A binder for this site on the Roadblock/LAMTOR2 domain-containing protein from unclassified Deltaproteobacteria faces two kinds of chemistry. An exposed strand edge offers backbone groups that need hydrogen-bond partners once water is displaced, while the adjoining helices and loop present nonpolar side chains bordered by polar ones.

The target sequence is: MALDDILKAFSEELTAFAATGVVHHVEGTSIASRSEAGVDADTGNAYLAEMLKQYRITQAGLGFDDEALSLVLESSAGTALASPLGDSEYLWTVLVGPAANVALTQAVMRKYYDRVLEALPV

The starting binder is: SKRIYRLTIRGSFKARPDDEDVADKFRGLIRFAKKFLRWLAGDDDDDDDDDDDDDDVRIDIDFDDDDRTIRITITITDDDDD

The predicted pose of the binder on its target:
């Protein structure tokens, strides 16, 4: 199943879905993405890529386990979630609006995680 | 009125970190999370009332020793929008 098809199926299980992407952490560009109309995913992805850079500096200093980490940024305007995809160079990002259920979003991410990971290029 | 931004980080730990170590080591991430969350709210002009040192940042740390997990909640309060 192609990565774009997986992201489509993933997004259809969410409430208040806004955007998702598989982003190369060095380049900050997505290899696959899906967004609602009017959502500036490129700007959001650039911020999330820089946050991943800062996170990796912090992770090394604290000895956190990559595989157990989730990042959730909540606000009154919406919530961003980010998860490393195994030991790959990619980050899976999700943006949802303020009406979203964050716990549901996380559960659906866990449901599709292995499929997304298997669909990565090499 | 105040706007509250919340960054939640969940992870596993080898040894229980001190609160002060966590705050110091996440300072760079907090700066970019603040910019991102302001952009998400449609307010990406953060230099007008920005006090550069993030004086309105609160860090709450919850350890779950049974699961060896940590939840770090960083609350950023912005009260410059009168």
């Amino acid at each position: 199943m192609a990565l774009d098809d997986i992201l489509k199926a993933f997004s259809e299980e969410l409430t208040a879905f806004a955007a998702t992407g598989v982003v190369h952490h060095v380049e900050g560009t997505s290899i696959a993405s899906r967004s609602e109309a009017g959502v500036d995913a490129d700007t959001g992805n650039a911020y999330l890529a820089e946050m991943l850079k800062q996170y990796r500096i912090t992770q090394a200093g604290l000895g956190f386990d990559d595989e157990a980490l989730s990042l959730v940024l909540e606000s009154s305007a919406g919530t961003a979630l980010a998860s490393p995809l195994g030991d790959s160079e990619y980050l899976w990002t999700v943006l949802v609006g303020p009406a979203a259920n964050v716990a549901l979003t996380q559960a659906v991410m866990r449901k599709y995680y292995d499929r997304v990971l298997e669909a990565l290029p090499v | 009125s105040k706007r509250i931004y919340r960054l939640t980080i969940r992870g596993s730990f080898k040894a229980r970190p001190d609160d002060e170590d966590v705050a110091d080591k996440f300072r760079g991430l907090i700066r970019f999370a603040k910019k991102f969350l302001r952009w998400l709210a449609g307010d990406d002009d953060d230099d007008d009332d920005d006090d550069d040192d993030d004086d309105d940042v609160r860090i709450d740390i919850d350890f779950d020793d049974d699961d060896r997990t940590i939840r770090i909640t960083i609350t950023i309060t912005d009260d410059d929008d009168d």

The binder's first strand pairs with target S70, V72 and E74, and its helix lies along the target helix bearing Y47, M51 and Y55. Each design mutates the reference, the best binder so far, and is compared with it. Residues belong to the binder unless marked as the target's. All structures and effects come from computation, and none has been measured by experiment.

## Design 1: S12N

S12, at the end of the first strand, only grazes target F64 and D65. Mutation to asparagine is expected to leave affinity unchanged. N12 rests against target E67, while I70 loses contact with target F64. The starting binder remains the reference.

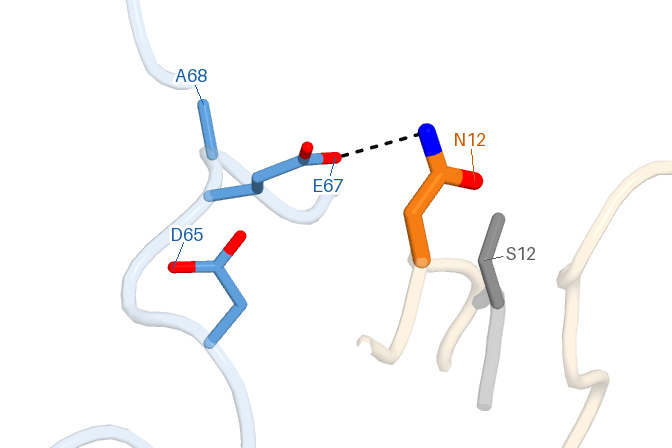
S12N near target D65, E67 and A68, with the old side chain gray, the new one orange and target residues blue. The close-ups each come from a single predicted structure, whose polar contacts are dashed; only those that persist from model to model count as bonds in the text.

## Design 2: L7A and G11A

In the first strand, L7 contacts target L71 and L73, and G11 hardly reaches target L69. No change in affinity is expected when both become alanine. A7 keeps only target L73, while A11 meets target Y55 and F64, so lost and gained packing may cancel. Neither mutation is kept.

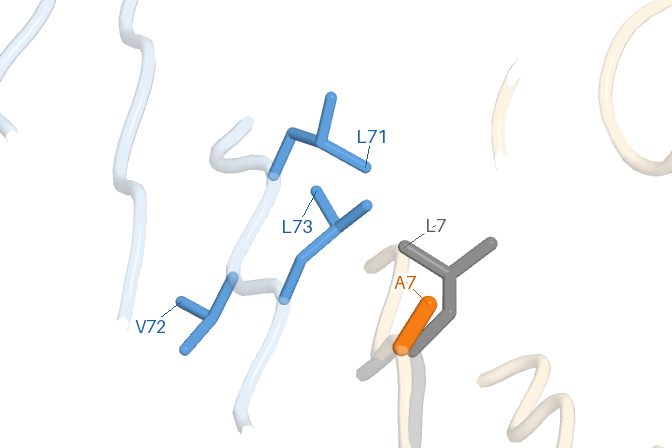
L7A beside target L71, V72 and L73.

## Design 3: R6G, F13P and L37V

R6 pairs through its backbone with target E74, loop residue F13 contacts target F64, and helix residue L37 contacts target L73. Predicted affinity stays about the same, and the reference stands. G6 preserves the pairing, which needs no side chain, P13 still meets target F64, and V37 shifts to target S75.

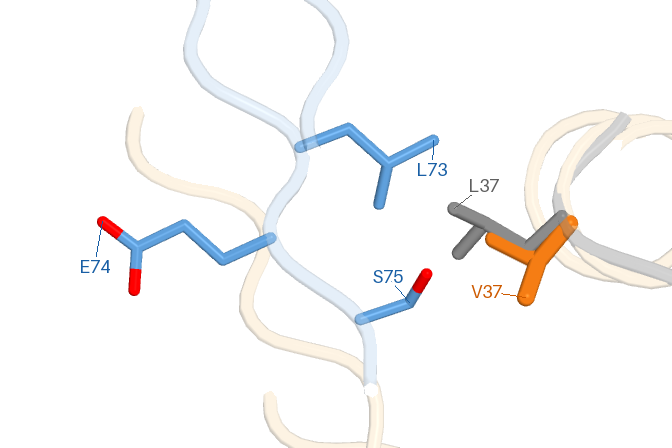
L37V beside target L73, E74 and S75.

## Design 4: I9L, K25E and F36Y

Strand residue I9 touches target L71. In the helix, K25 contacts target G61 and L62 and bonds through its backbone to target T58, while F36 sits among target G44, Y47, L48, M51, L73 and A80. The set is expected to be neutral for affinity and is dropped. L9 adds target Y55, E25 keeps the backbone bond, and Y36 has the same neighbors as before, suggesting a largely conserved fit.

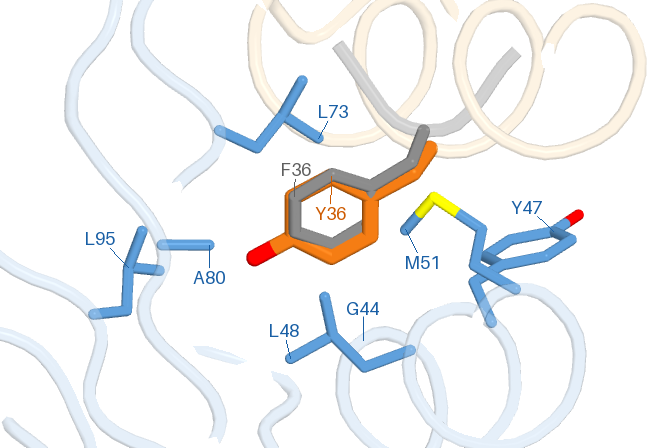
F36Y among target Y47, L48, M51, L73 and A80.

## Design 5: R10T

R10, in the first strand, forms a backbone hydrogen bond with target S70. Threonine here is expected to enhance affinity, and this design becomes the reference. The bond persists, and new backbone bonds join S12 to target E67 and K14 to target D65. Threonine branches at its beta carbon and favors extended conformations, so it may help the strand pair over a longer stretch.

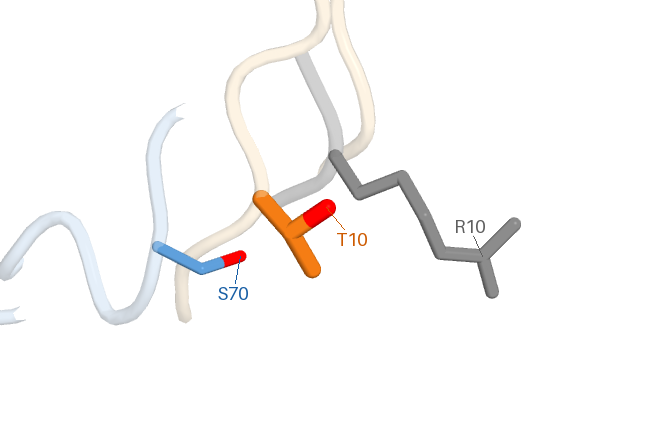
R10T opposite target S70.

## Design 6: L37F and L40F

Toward the end of the reference's helix, L37 touches target L73 and L40 touches target L95. Replacing both with phenylalanine is expected to enhance affinity greatly, and both are carried forward. F37 spreads across target L73, E74 and S75, and F40 lies on target G78 and T79. Broad rings probably cover this sheet surface better, especially where glycine leaves the backbone accessible, though their separate contributions are unknown. The predicted gain comes despite loss of the recently formed S12 and K14 backbone bonds.

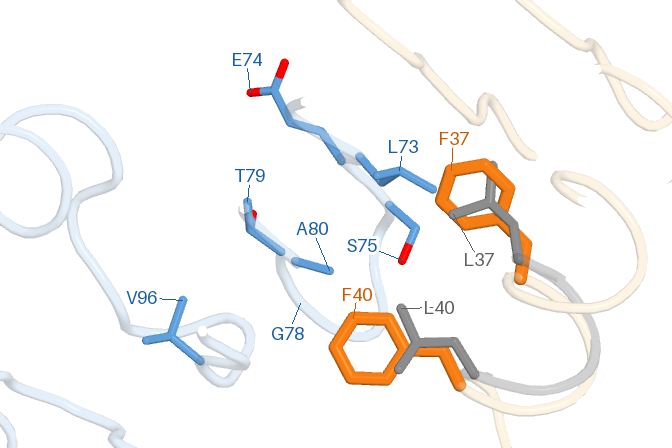
L37F and L40F with target L73, E74, S75, G78 and T79.

## Design 7: K14R and D56N

Loop residue K14 lies against target D65 and forms a salt bridge with it, whereas D56, in the second strand, has no lasting target contact. Expected affinity is essentially unaltered, so neither mutation is retained. R14 keeps the positive charge and the salt bridge, and N56 stays out of the interface.

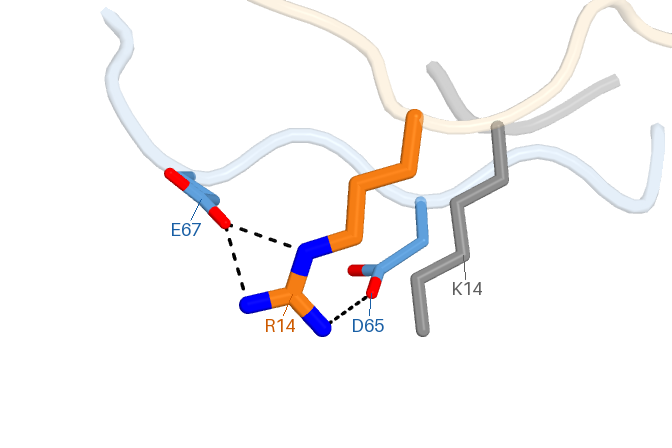
K14R near target D65 and E67.

## Design 8: G11T, A15E and A41D

All three original residues make only glancing contact: strand residue G11 with target E67 and L69, loop residue A15 with target F64, and helix residue A41 with target A77. Together the mutations are expected to enhance affinity, and all enter the reference.

T11 nestles against target F64 and L69 and hydrogen-bonds to the backbone of target D65. S12 now pairs with target D65 and F26 reaches target Y55 and F64, although T10 loses a backbone bond to target L69. Since E15 and D41 scarcely engage the target, the likeliest contributor is T11, whose methyl and hydroxyl groups suit a mixed surface, but it is not tested alone.

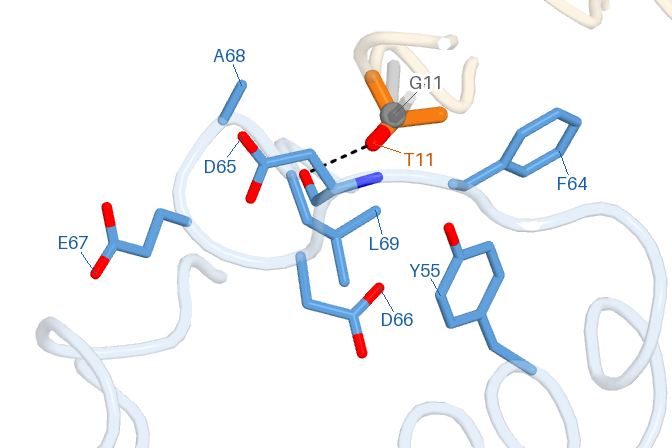
G11T among target Y55, F64, D65 and L69.

## Design 9: S12N, F32V and F63Y

S12 pairs with target D65, helix residue F32 covers target E50, M51 and Q54, and F63 lies off the interface in the second strand. This combination is expected to reduce affinity and is discarded. N12 keeps its pairing and adds target A68, Y63 makes no steady contact, and V32 no longer reaches target Q54. Loss of the ring at position 32 is a plausible cause.

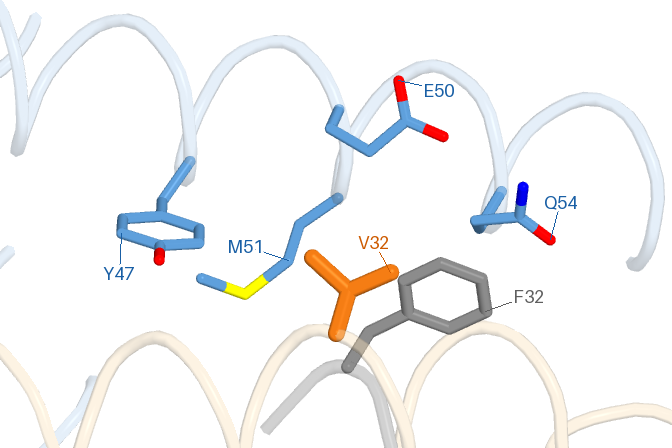
F32V facing target Y47, E50, M51 and Q54.

## Design 10: L7F and T11K

L7 touches target L73, while T11 contacts target F64 and L69 and bonds to target D65. A large reduction in affinity is expected, and the reference is retained. F7 adds target M51 and K11 trades target L69 for Y55, but T10 loses its backbone bond to target S70, and F32 and F37 each give up some packing. Extra bulk at either position, or lysine's charge in nonpolar surroundings, may unsettle the paired strand.

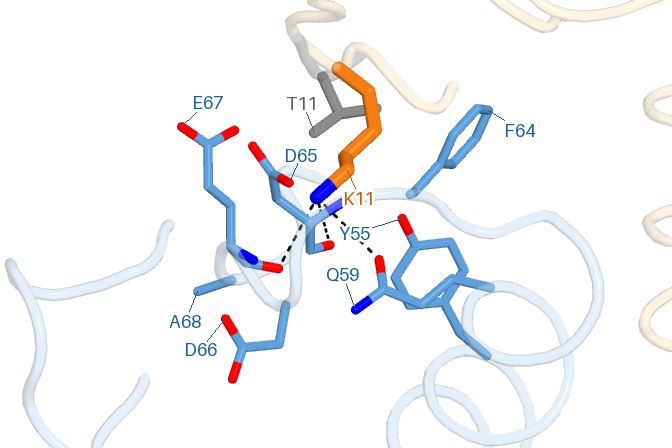
T11K among target Y55, Q59, F64 and D65.

## Design 11: F32V and R58E

F32 spans target E50, M51 and Q54, and R58, in the second strand, has no regular target partner. The pair is expected to reduce affinity and is not kept. E58 stays clear of the target, V32 again loses target Q54, and F13 and F26 lose target F64. A similar result with different companions strengthens the case against F32V, although the charge reversal could contribute.

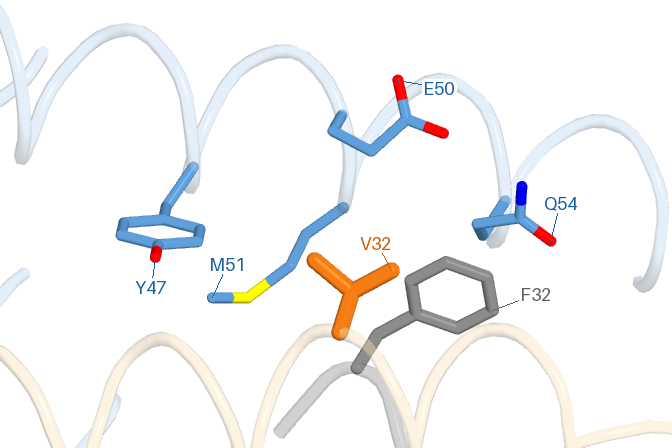
F32V beside target E50, M51 and Q54.

## Design 12: S12N

In the current reference, S12 shares a backbone hydrogen bond with target D65. Asparagine alone is expected to have little effect on affinity, so serine stays. N12 keeps that bond and adds one to the backbone of target A68, perhaps merely replacing a bond to water. S12N is therefore unlikely to explain design 9.

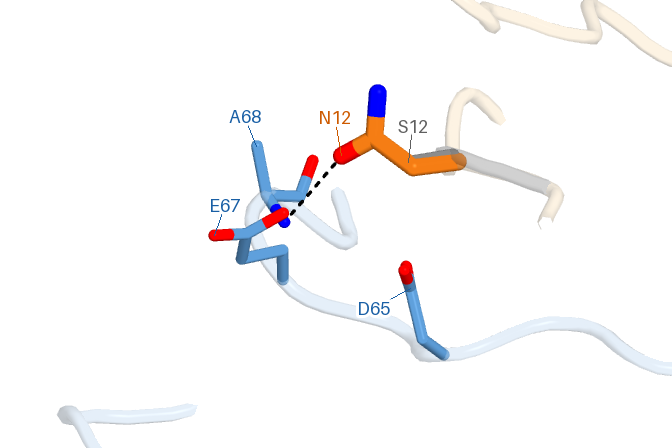
S12N beside target D65, E67 and A68.

## Design 13: F37H and I70E

F37 covers target L73, E74 and S75, and I70 reaches from the third strand to target F64. These mutations are expected to reduce affinity sharply and are rejected. H37 loses target E74, and E70 has no steady target contact. Both put polar groups where nonpolar side chains met the target, probably making burial more costly, but their effects cannot be separated.

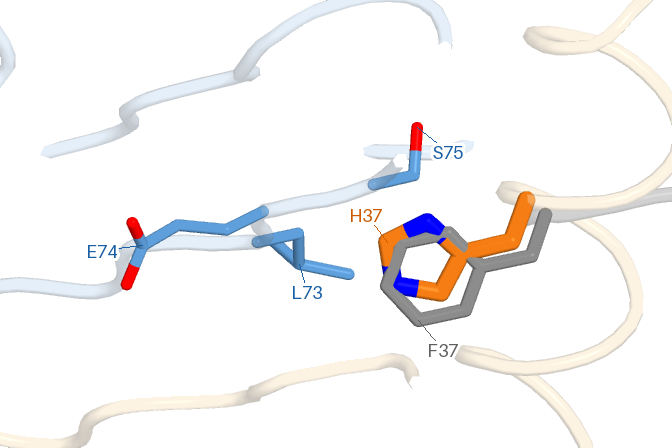
F37H against target L73, E74 and S75.

## Design 14: Y5N, P17A and I70V

Y5, in the first strand, rests on target S75, while loop residue P17 and strand residue I70 both touch target F64. Affinity is expected to hold steady, leaving the reference in place. N5 only skims the target, A17 meets target L62 and F64, and V70 retains target F64. The contrast with I70E suggests that nonpolar character matters more than exact size at position 70.

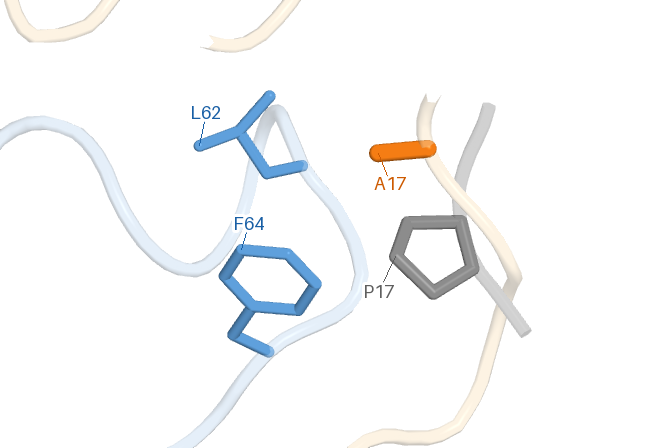
P17A near target L62 and F64, with the old binder laid onto the new pose.

## Design 15: L29V

Helix residue L29 lies against target Q54 and Y55. Shortening it to valine is expected to reduce affinity, so leucine is kept. V29 touches the same residues, and its contacts alone do not explain the result. Valine may fill the space less snugly or, being less suited to helices, disturb this one; farther along, W39 loses target D40.

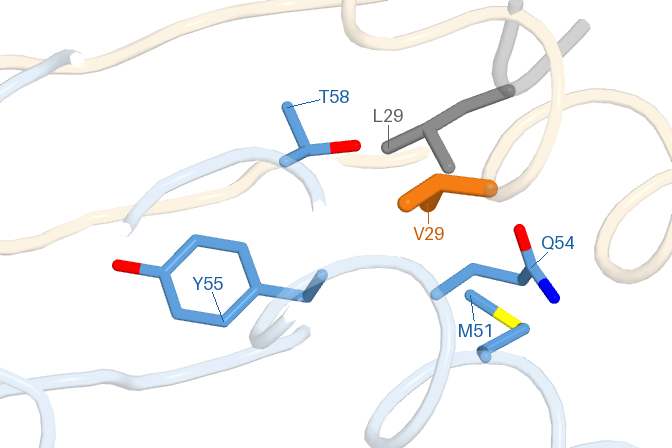
L29V facing target M51, Q54, Y55 and T58.

## Design 16: L29V, F32V and T69I

L29 and F32 together cover target E50, M51, Q54 and Y55, while T69 sits off the interface in the third strand. Reduced affinity is expected, and the mutations are set aside. V29 keeps its partners, V32 once more loses target Q54, and I69 makes no lasting contact. The result agrees with the earlier valine mutations at these helix positions.

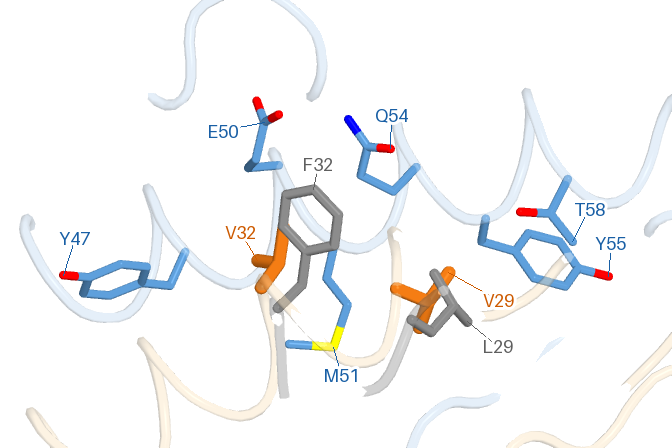
L29V and F32V along target E50, M51, Q54 and Y55.

## What the predictions favor

The best binder is design 8, which carries R10T, G11T, A15E, L37F, L40F and A41D and is expected to have much higher affinity than the start. Its interface is modelled with confidence.

Its sequence is: SKRIYRLTITTSFKERPDDEDVADKFRGLIRFAKKFFRWFDGDDDDDDDDDDDDDDVRIDIDFDDDDRTIRITITITDDDDD

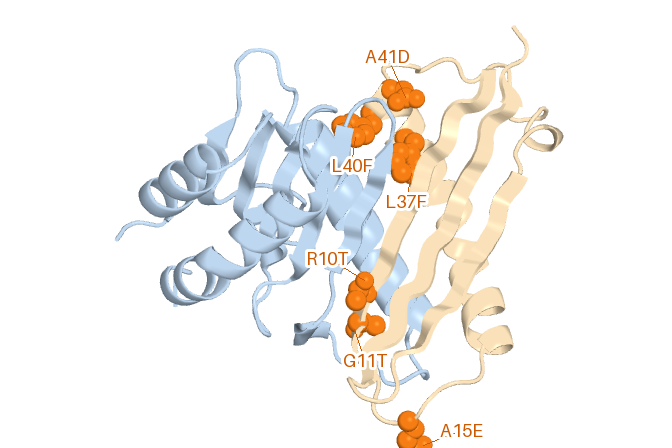
The whole final complex, with the target pale blue, the binder pale orange and side chains that differ from the start as orange spheres.

Along the strand edge, the predictions favor backbone pairing of binder positions 6, 8, 10 and 12 with target E74, V72, S70 and D65. Threonine is preferred to arginine at 10 and probably suits 11 as well. Nonpolar side chains at 13, 17, 26 and 70 gather around target F64.

On the helix, the predictions favor large hydrophobic side chains: leucine at 29, probably phenylalanine at 32, and the phenylalanine pair at 37 and 40 over the target sheet. F36 and W39 complete this face around target Y47, with tyrosine apparently tolerated at 36 and no alternative tested at 39.

The models disfavor valine at 29 and probably at 32, the bulky combination of F7 and K11, and the polar combination of H37 and E70. Added contacts at position 12 bring no predicted benefit. Overall, they favor a well-paired strand with compact side chains beside a helix that covers the target with broad nonpolar ones.